# An antibody Fv against a pentatricopeptide repeat protein

A tyrosine on one helix of the target, a pentatricopeptide repeat-containing protein from Acer, lay where loops from both antibody chains converged. All structures and effects described here came from computation, and none was measured.

Target sequence: MQEKYNIAPKLQHYDDLIDLLARAGNLVDALKVIQHMPIEADVLAWKAILSASAKLGNVVIGEKAALRAIELNPNDFSSYVMLSNIYAKAGKWDDVA

Starting design: VH: QVQLQHSGGGLEQPGGSLRISCAASGFTSLLTYISWVRQAPGKGLQWVSTINPYTGKTHYADSVRGRFTVSRDTSKNMVYLQMNSLRVEDTALYYCVKTHLFRQFWGQGTLVTVSS VL: DIQMTQSPATLSVSPGETVTLSCRASQSIGQMVAWYRHKAGQAPMILVSGMFKLQSGAPARFSGSGYGTEFTLTITSLQSEDFAVYYCLQLNGLRLTFGQGTKVEVK

Predicted starting complex, target first:
């Protein structure tokens, strides 16, 4: 390894790690990566967590990930669809106020 | 059950202040947003402001930024719109709107009139 | 910012007709669109929302279609309560972006 130049971790490296952890079902560890990384997580990181939450039926983590993804890109239809799917799978699709 | 109850409103002079409120039961999700939308006489619907009651994050239309402040009291399930430096152009029927995902619920509105 | 543009501005029609209202978004929004009917003196009533789901209390004669930037609302067999202003709206958790409205009035 050429150790004489500074290479800061790039956002893509964190996205890949978060995606790996999320796809393995390790949602808590994926969130810990976001909490400790030295740069702001992007919409891809949060969508990876959201997608995995939908597969696992984890409403609590799914809602948090959706909130963050939508804050970063409020026009991203896929985030809303994934959250809708989480509610449908969990039986929390109550349309009465 | 979601019910949106308005209070406040009335007549004020230009430069004056008024606070309107919306009681909104069912702040049950991180993805619940309360917006103020107004309609001036003869005009269309105009977005004014939004607050996420859980995070406290707020957003404002340019026409009201610096003059209006949206806030919440989560213990009472209340959202407030403080309207300062009122202008005649602020005369409108003001609605609070609760948004959760693809679902929206509207209050009946409260009239704010600003005239000399 | 996304802009929502409605056409026509005014539509003069008779009861019982089928009408189609148009809405265009300035960028692709998938199916993140809602349609409202607004009668004077009443709160706006949501008719169709995301993925064109008919909303509770909305009559079955209303249907939405479109994807990306081009959207339509169809009203079959127009009733007397349908003479109103119709708005399309981008569904967005941070702000509500309305079109300028289409007034449907009796011929």

Numbering is sequential along each chain and follows no antibody scheme. Binder residues are marked VH or VL, and unmarked residues, such as that tyrosine, Tyr80, are the target's. Each trial was built on and compared with the template, the best design up to that point.

## CDR-H1 and CDR-L3

Trial 1 combined VH p.Leu30Thr, VL p.Ile29Tyr and VL p.Asn92Gly. VH Leu30 had rested against Glu63 and Lys64, VL Ile29 had grazed Phe77, and VL Asn92 had hydrogen-bonded to Asn75. As a result of these replacements, predicted affinity fell sharply. The variant could not be placed reliably on the target, so contacts offered no explanation.

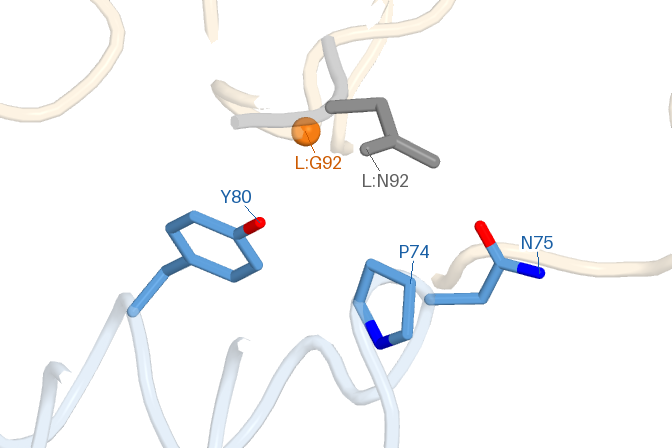
VL p.Asn92Gly is laid onto the template's pose near Pro74, Asn75 and Tyr80, with the old residue gray, the new one orange and the target's blue. Here and below, any dashes link polar atoms that lie close in one sampled model; some don't hold up in repeat predictions, and the text doesn't count them.

Trial 2 made VH p.Leu30Ile, VH p.Leu31Arg and VH p.Arg103Lys. Next to VH Leu30, VH Leu31 had nestled among Ala66, Leu67 and Leu83, while VH Arg103 had skirted Asp94 and Val96. The effect on modelled binding was a large reduction. Again no trustworthy pose emerged, although a charge at position 31 of VH plausibly suited that nonpolar patch poorly.

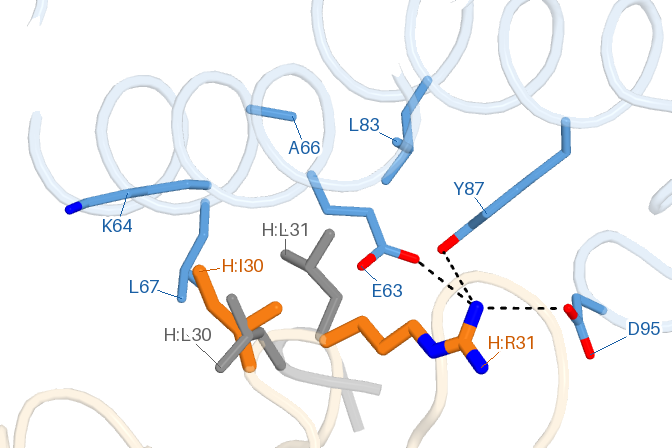
VH p.Leu31Arg and VH p.Leu30Ile are shown with Glu63, Lys64, Ala66, Leu67 and Leu83.

Trial 3 made only VL p.Leu94Gln, where leucine had leaned on Pro74. The affinity prediction went up, and the variant became the template. Glutamine kept the same contact, leaving the gain unexplained, though a polar side chain may have been more comfortable at this edge.

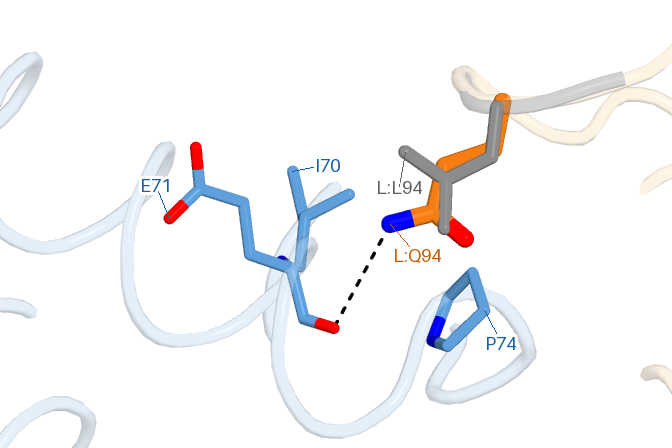
VL p.Leu94Gln is shown with Ile70, Glu71 and Pro74.

Trial 4 joined VH p.Pro53Val, VH p.Thr99Ser and VL p.Gly93Leu. Only VL Gly93 had held a steady contact, a backbone hydrogen bond to Tyr80. The set was favorable for predicted binding and was carried forward. VL Leu93 laid a side chain against Tyr80, while the two VH residues still made no lasting contact. Added nonpolar packing was a likely reason, but it was not tested alone.

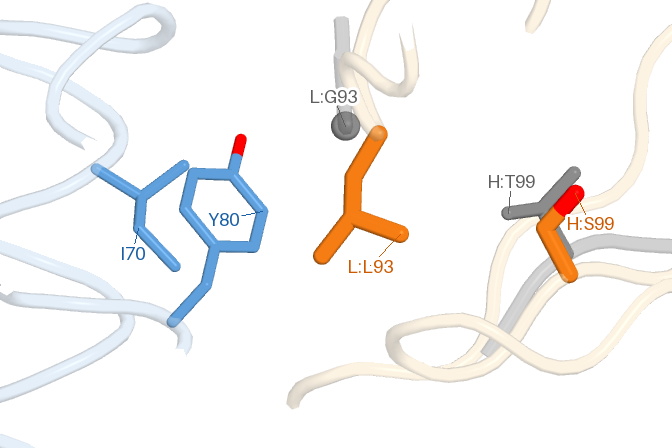
VL p.Gly93Leu and VH p.Thr99Ser are shown with Ile70 and Tyr80.

## CDR-H3 and the Tyr80 helix

Trial 5 made VH p.Tyr33Val, VH p.Leu101Phe and VH p.Arg103Tyr. VH Tyr33 had brushed Leu67, and VH Leu101 had sat among Tyr80, Leu83, Ser84, Tyr87 and Trp93. VH Arg103 had lain against Trp93 and hydrogen-bonded to its backbone. When these replacements were applied, computed binding went down. VH Phe101 kept the same neighbors, but VH Tyr103 lacked the hydrogen bond, and VH Phe102 and VL Leu93 left Tyr80. The new rings may have shifted the loops.

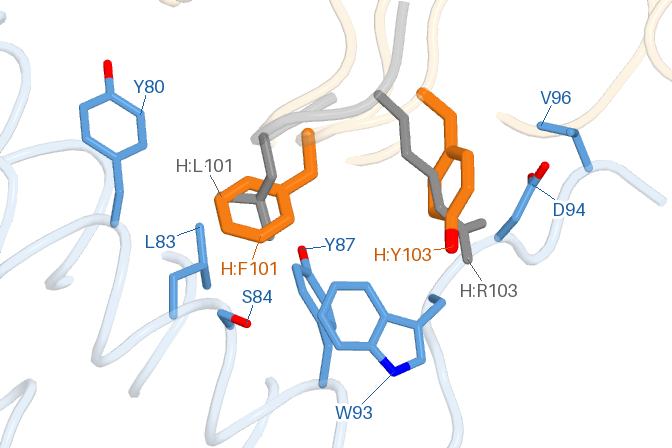
VH p.Leu101Phe and VH p.Arg103Tyr are shown with Tyr80, Leu83, Tyr87 and Trp93.

Trial 6 combined VH p.Phe102Leu, VL p.Gly30Met and VL p.Met51Tyr. VH Phe102 had pressed on Tyr80 and VL Met51 on Phe77, which VL Gly30 just reached. As a result, predicted affinity decreased. VH Leu102 touched both rings and VL Met30 met Asn75, but VH Arg103 released Trp93 and VL Gln31 left Phe77. These indirect losses perhaps outweighed the new contacts.

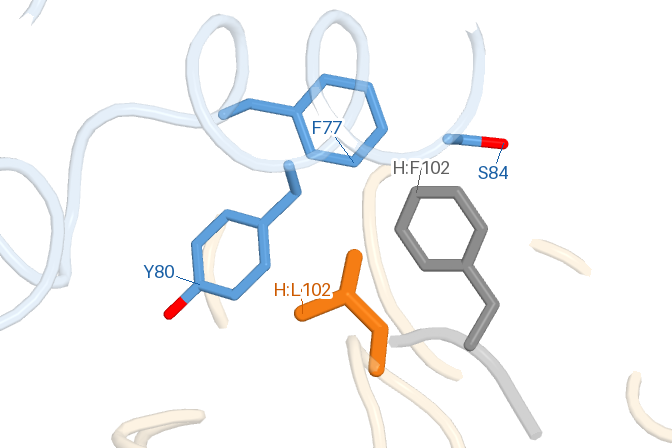
VH p.Phe102Leu is shown with Phe77, Tyr80 and Ser84.

Trial 7 made VH p.Tyr33Gln near Leu67, VH p.Leu101Val in the pocket between Tyr80 and Trp93, and VL p.Leu93Glu against Tyr80. Relative to the template, the variant greatly reduced modelled binding. VH Val101 reached only Tyr80, VL Glu93 merely grazed Ile70 and Tyr80, and VL Asn92 lost its bond to Asn75. Valine probably underfilled the pocket, and a carboxylate was likely ill suited to nonpolar neighbors.

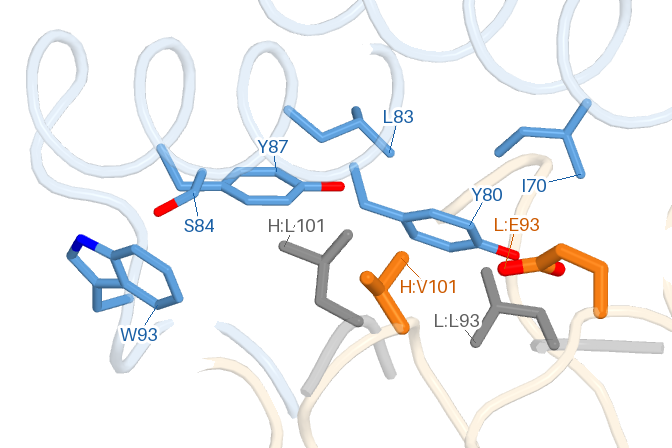
VH p.Leu101Val and VL p.Leu93Glu are shown with Ile70, Tyr80, Leu83 and Trp93.

## The flanks and the central pocket

Trial 8 joined VH p.Leu30Thr, VH p.Phe105Leu and VL p.Gly30Phe, whose old residues had touched Glu63, Ala97 and, lightly, Phe77, respectively. The affinity prediction went down. VL Phe30 settled on Phe77, but VH Thr30 made only glancing contacts and VH Leu105 lost Ala97. The smaller VH side chains may have cost more than the added ring supplied.

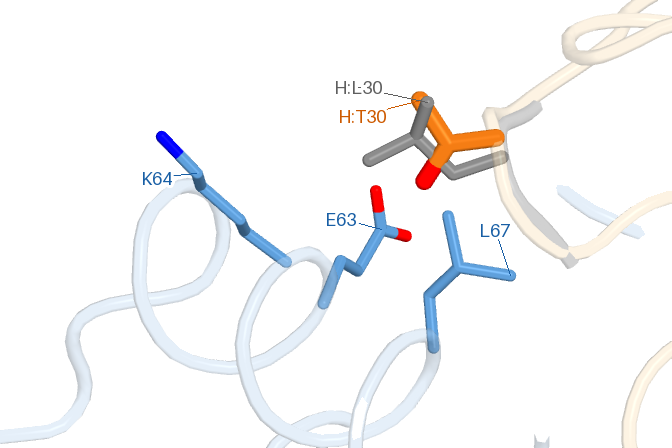
VH p.Leu30Thr is shown with Glu63, Lys64 and Leu67.

Trial 9 made VH p.Lys98Arg, VH p.Leu101Trp and VL p.Lys53Ile. VH Lys98 had brushed Ala97, VH Leu101 had occupied its pocket, and VL Lys53 had lacked a steady partner. The set was strongly unfavorable for predicted binding. VH Trp101 gained Val96 but lost Tyr80 and Trp93, suggesting that the indole was too bulky to sit as leucine had.

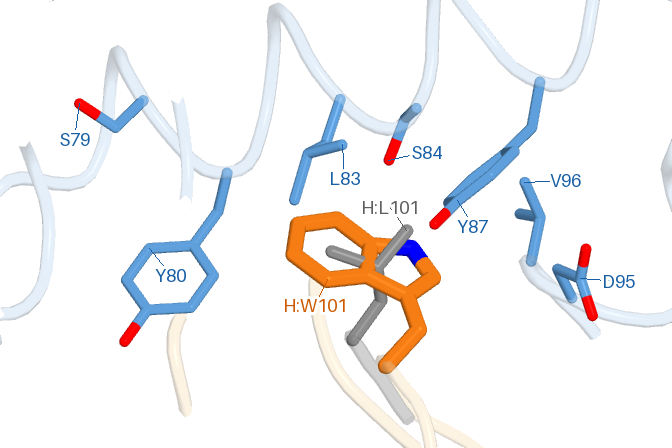
VH p.Leu101Trp is shown with Tyr80, Leu83, Ser84, Tyr87 and Val96.

Trial 10 combined VH p.His100Val, VL p.Met51Val and VL p.Leu93Trp. VH His100 had hydrogen-bonded to Tyr87 and touched Val96, while the VL residues had covered Phe77 and Tyr80, respectively. With these applied, computed binding dropped steeply. VL Trp93 lay against Ile70 and Tyr80, but VH Val100 lost Tyr87 and VL Val51 lost Phe77. The hydrogen bonds from VH Arg103 and VL Asn92 also vanished, suggesting a disturbed fit across both chains.

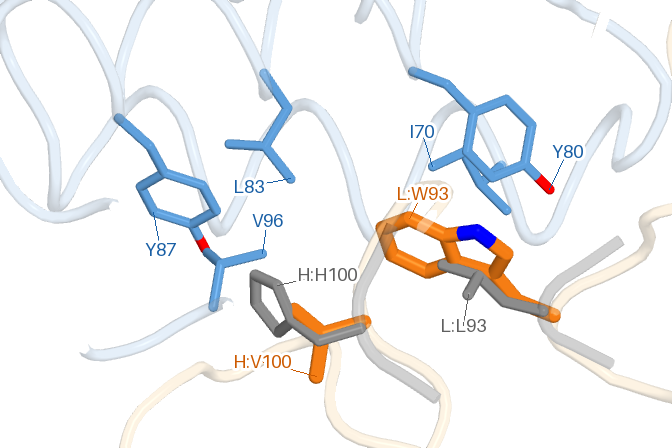
VL p.Leu93Trp and VH p.His100Val are shown with Ile70, Tyr80, Tyr87 and Val96.

## CDR-L1, Phe77 and the polar rim

Trial 11 made VH p.Ser29Arg, VL p.Ser28Gly and VL p.Gly30Pro. VH Ser29 had just reached Glu63 and Tyr87, VL Gly30 had grazed Phe77, and VL Ser28 had made no lasting contact. As a result, predicted affinity decreased. VH Arg29 formed salt bridges with Glu63 and Asp95 but approached the like charge of Lys92. That repulsion, or altered CDR-L1 flexibility from glycine and proline, may have outweighed the bridges.

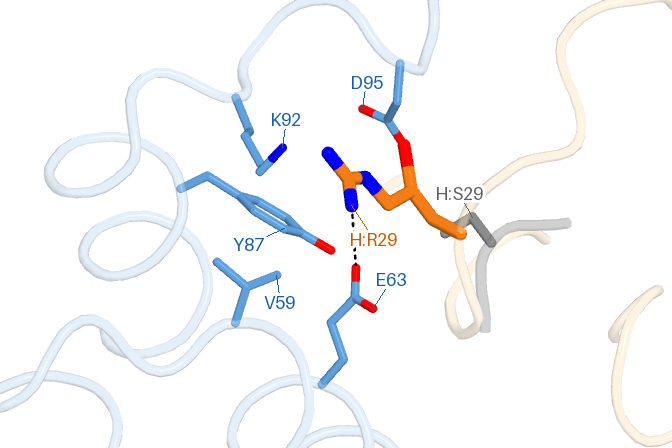
VH p.Ser29Arg is shown with Glu63, Tyr87, Lys92 and Asp95.

Trial 12 joined VH p.Arg103Tyr, VL p.Gly30Ser and VL p.Met32Arg. VH Arg103 had held Trp93, VL Gly30 had bordered Phe77, and VL Met32 had spanned Phe77 and Tyr80. The effect on modelled binding was a reduction. VL Arg32 gave up Tyr80 and hydrogen-bonded to Asn75, while VL Gln90 lost its own bond there. VH Tyr103 again lacked the bond to the Trp93 backbone, so the polar exchanges probably brought no net benefit.

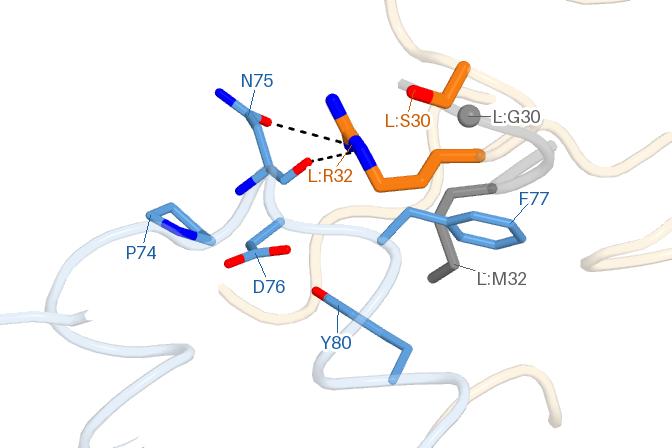
VL p.Met32Arg and VL p.Gly30Ser are shown with Asn75, Phe77 and Tyr80.

Trial 13 made VH p.Lys57Trp, VH p.Phe102Leu and VL p.Ile29Val. VH Phe102 had rested on Tyr80, while VH Lys57 had brushed Glu71 and VL Ile29 had brushed Phe77. The affinity prediction went far down. VH Leu102 touched Phe77 and Tyr80, VH Trp57 found no steady partner, and VH Arg103 and VL Asn92 lost their hydrogen bonds. The resemblance to trial 6 hinted that the ring of VH Phe102 helped position its loop.

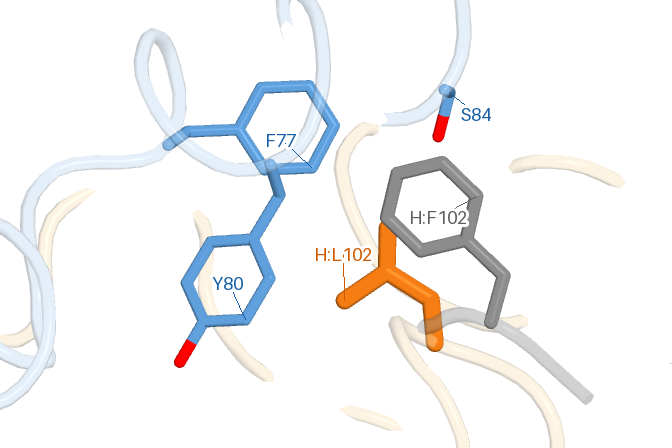
VH p.Phe102Leu is shown with Phe77, Tyr80 and Ser84.

Trial 14 combined VH p.Thr32Ile, VL p.Gly30Asp and VL p.Met51Gln. VH Thr32 had lacked a steady contact, and both VL residues had touched Phe77, the glycine only lightly. The set was favorable for predicted binding and became the template. VL Asp30 and VL Gln51 both lay against Phe77, and VH Ile32 grazed Val96 and Ala97. VH Leu30 also gained Leu67 and VH Phe102 gained Phe77, suggesting a closer overall fit that could not be credited to one replacement.

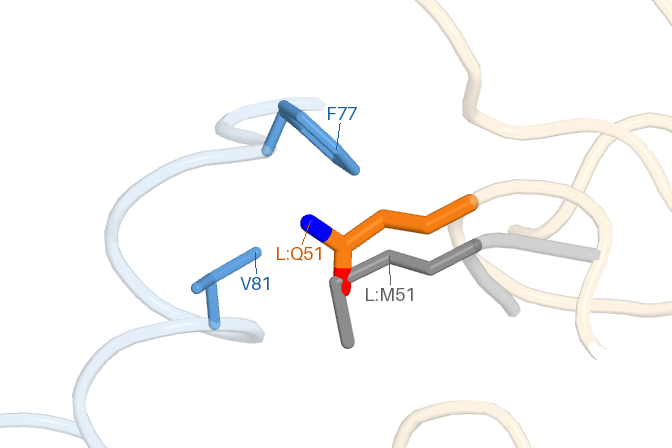
VL p.Met51Gln is shown with Phe77 and Val81.

Trial 15 made VH p.Leu31Ala, VH p.Arg103Lys and VH p.Phe105Ile. VH Leu31 had contacted Glu63, Ala66, Leu67 and Leu83, VH Arg103 had held Trp93, and VH Phe105 had covered Ala97. When these were applied, computed binding fell sharply. VH Ala31 scarcely reached Leu83, VH Lys103 bonded to the backbone of Val96 instead of Trp93, and VH Ile105 lost Ala97. Lost nonpolar packing probably contributed.

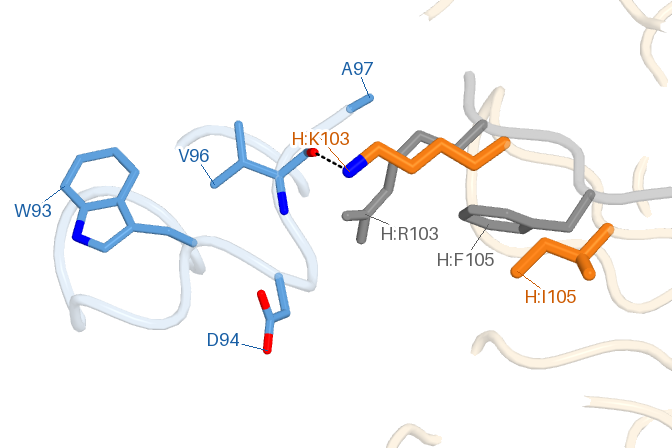
VH p.Arg103Lys and VH p.Phe105Ile are shown with Trp93, Val96 and Ala97.

## The interface as a whole

The best design came from trial 14 and was predicted to bind far better than the start. It carried VH p.Thr32Ile, p.Pro53Val and p.Thr99Ser, together with VL p.Gly30Asp, p.Met51Gln, p.Gly93Leu and p.Leu94Gln.

Final design: VH: QVQLQHSGGGLEQPGGSLRISCAASGFTSLLIYISWVRQAPGKGLQWVSTINVYTGKTHYADSVRGRFTVSRDTSKNMVYLQMNSLRVEDTALYYCVKSHLFRQFWGQGTLVTVSS VL: DIQMTQSPATLSVSPGETVTLSCRASQSIDQMVAWYRHKAGQAPMILVSGQFKLQSGAPARFSGSGYGTEFTLTITSLQSEDFAVYYCLQLNLQRLTFGQGTKVEVK

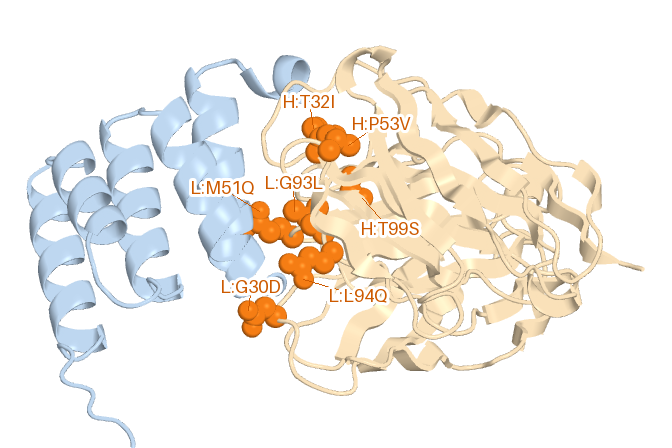
The final complex shows the target in pale blue, the binder in pale orange, and side chains that differ from the start as orange spheres.

The predictions favored medium-sized nonpolar side chains on the target's helices: VH Leu30 and VH Leu31 around Leu67, VH Leu101 between Tyr80 and Trp93, and VL Leu93 and VL Met32 on Tyr80. They favored rings at VH His100, VH Phe102 and VH Phe105, along with hydrogen bonds from VH Arg103 to the Trp93 backbone and from VL Gln90 and VL Asn92 to Asn75. Polar residues were accommodated at VL positions 30 and 51, and glutamine was preferred to leucine at VL position 94, the only replacement tested alone.

With the caution that the other replacements came in groups, the predictions argued against resizing VH Leu101, shortening VH Leu30, VH Leu31 or VH Phe105, putting a charge in place of VH Leu31 or VL Leu93, and giving up the hold of VH Arg103 on Trp93.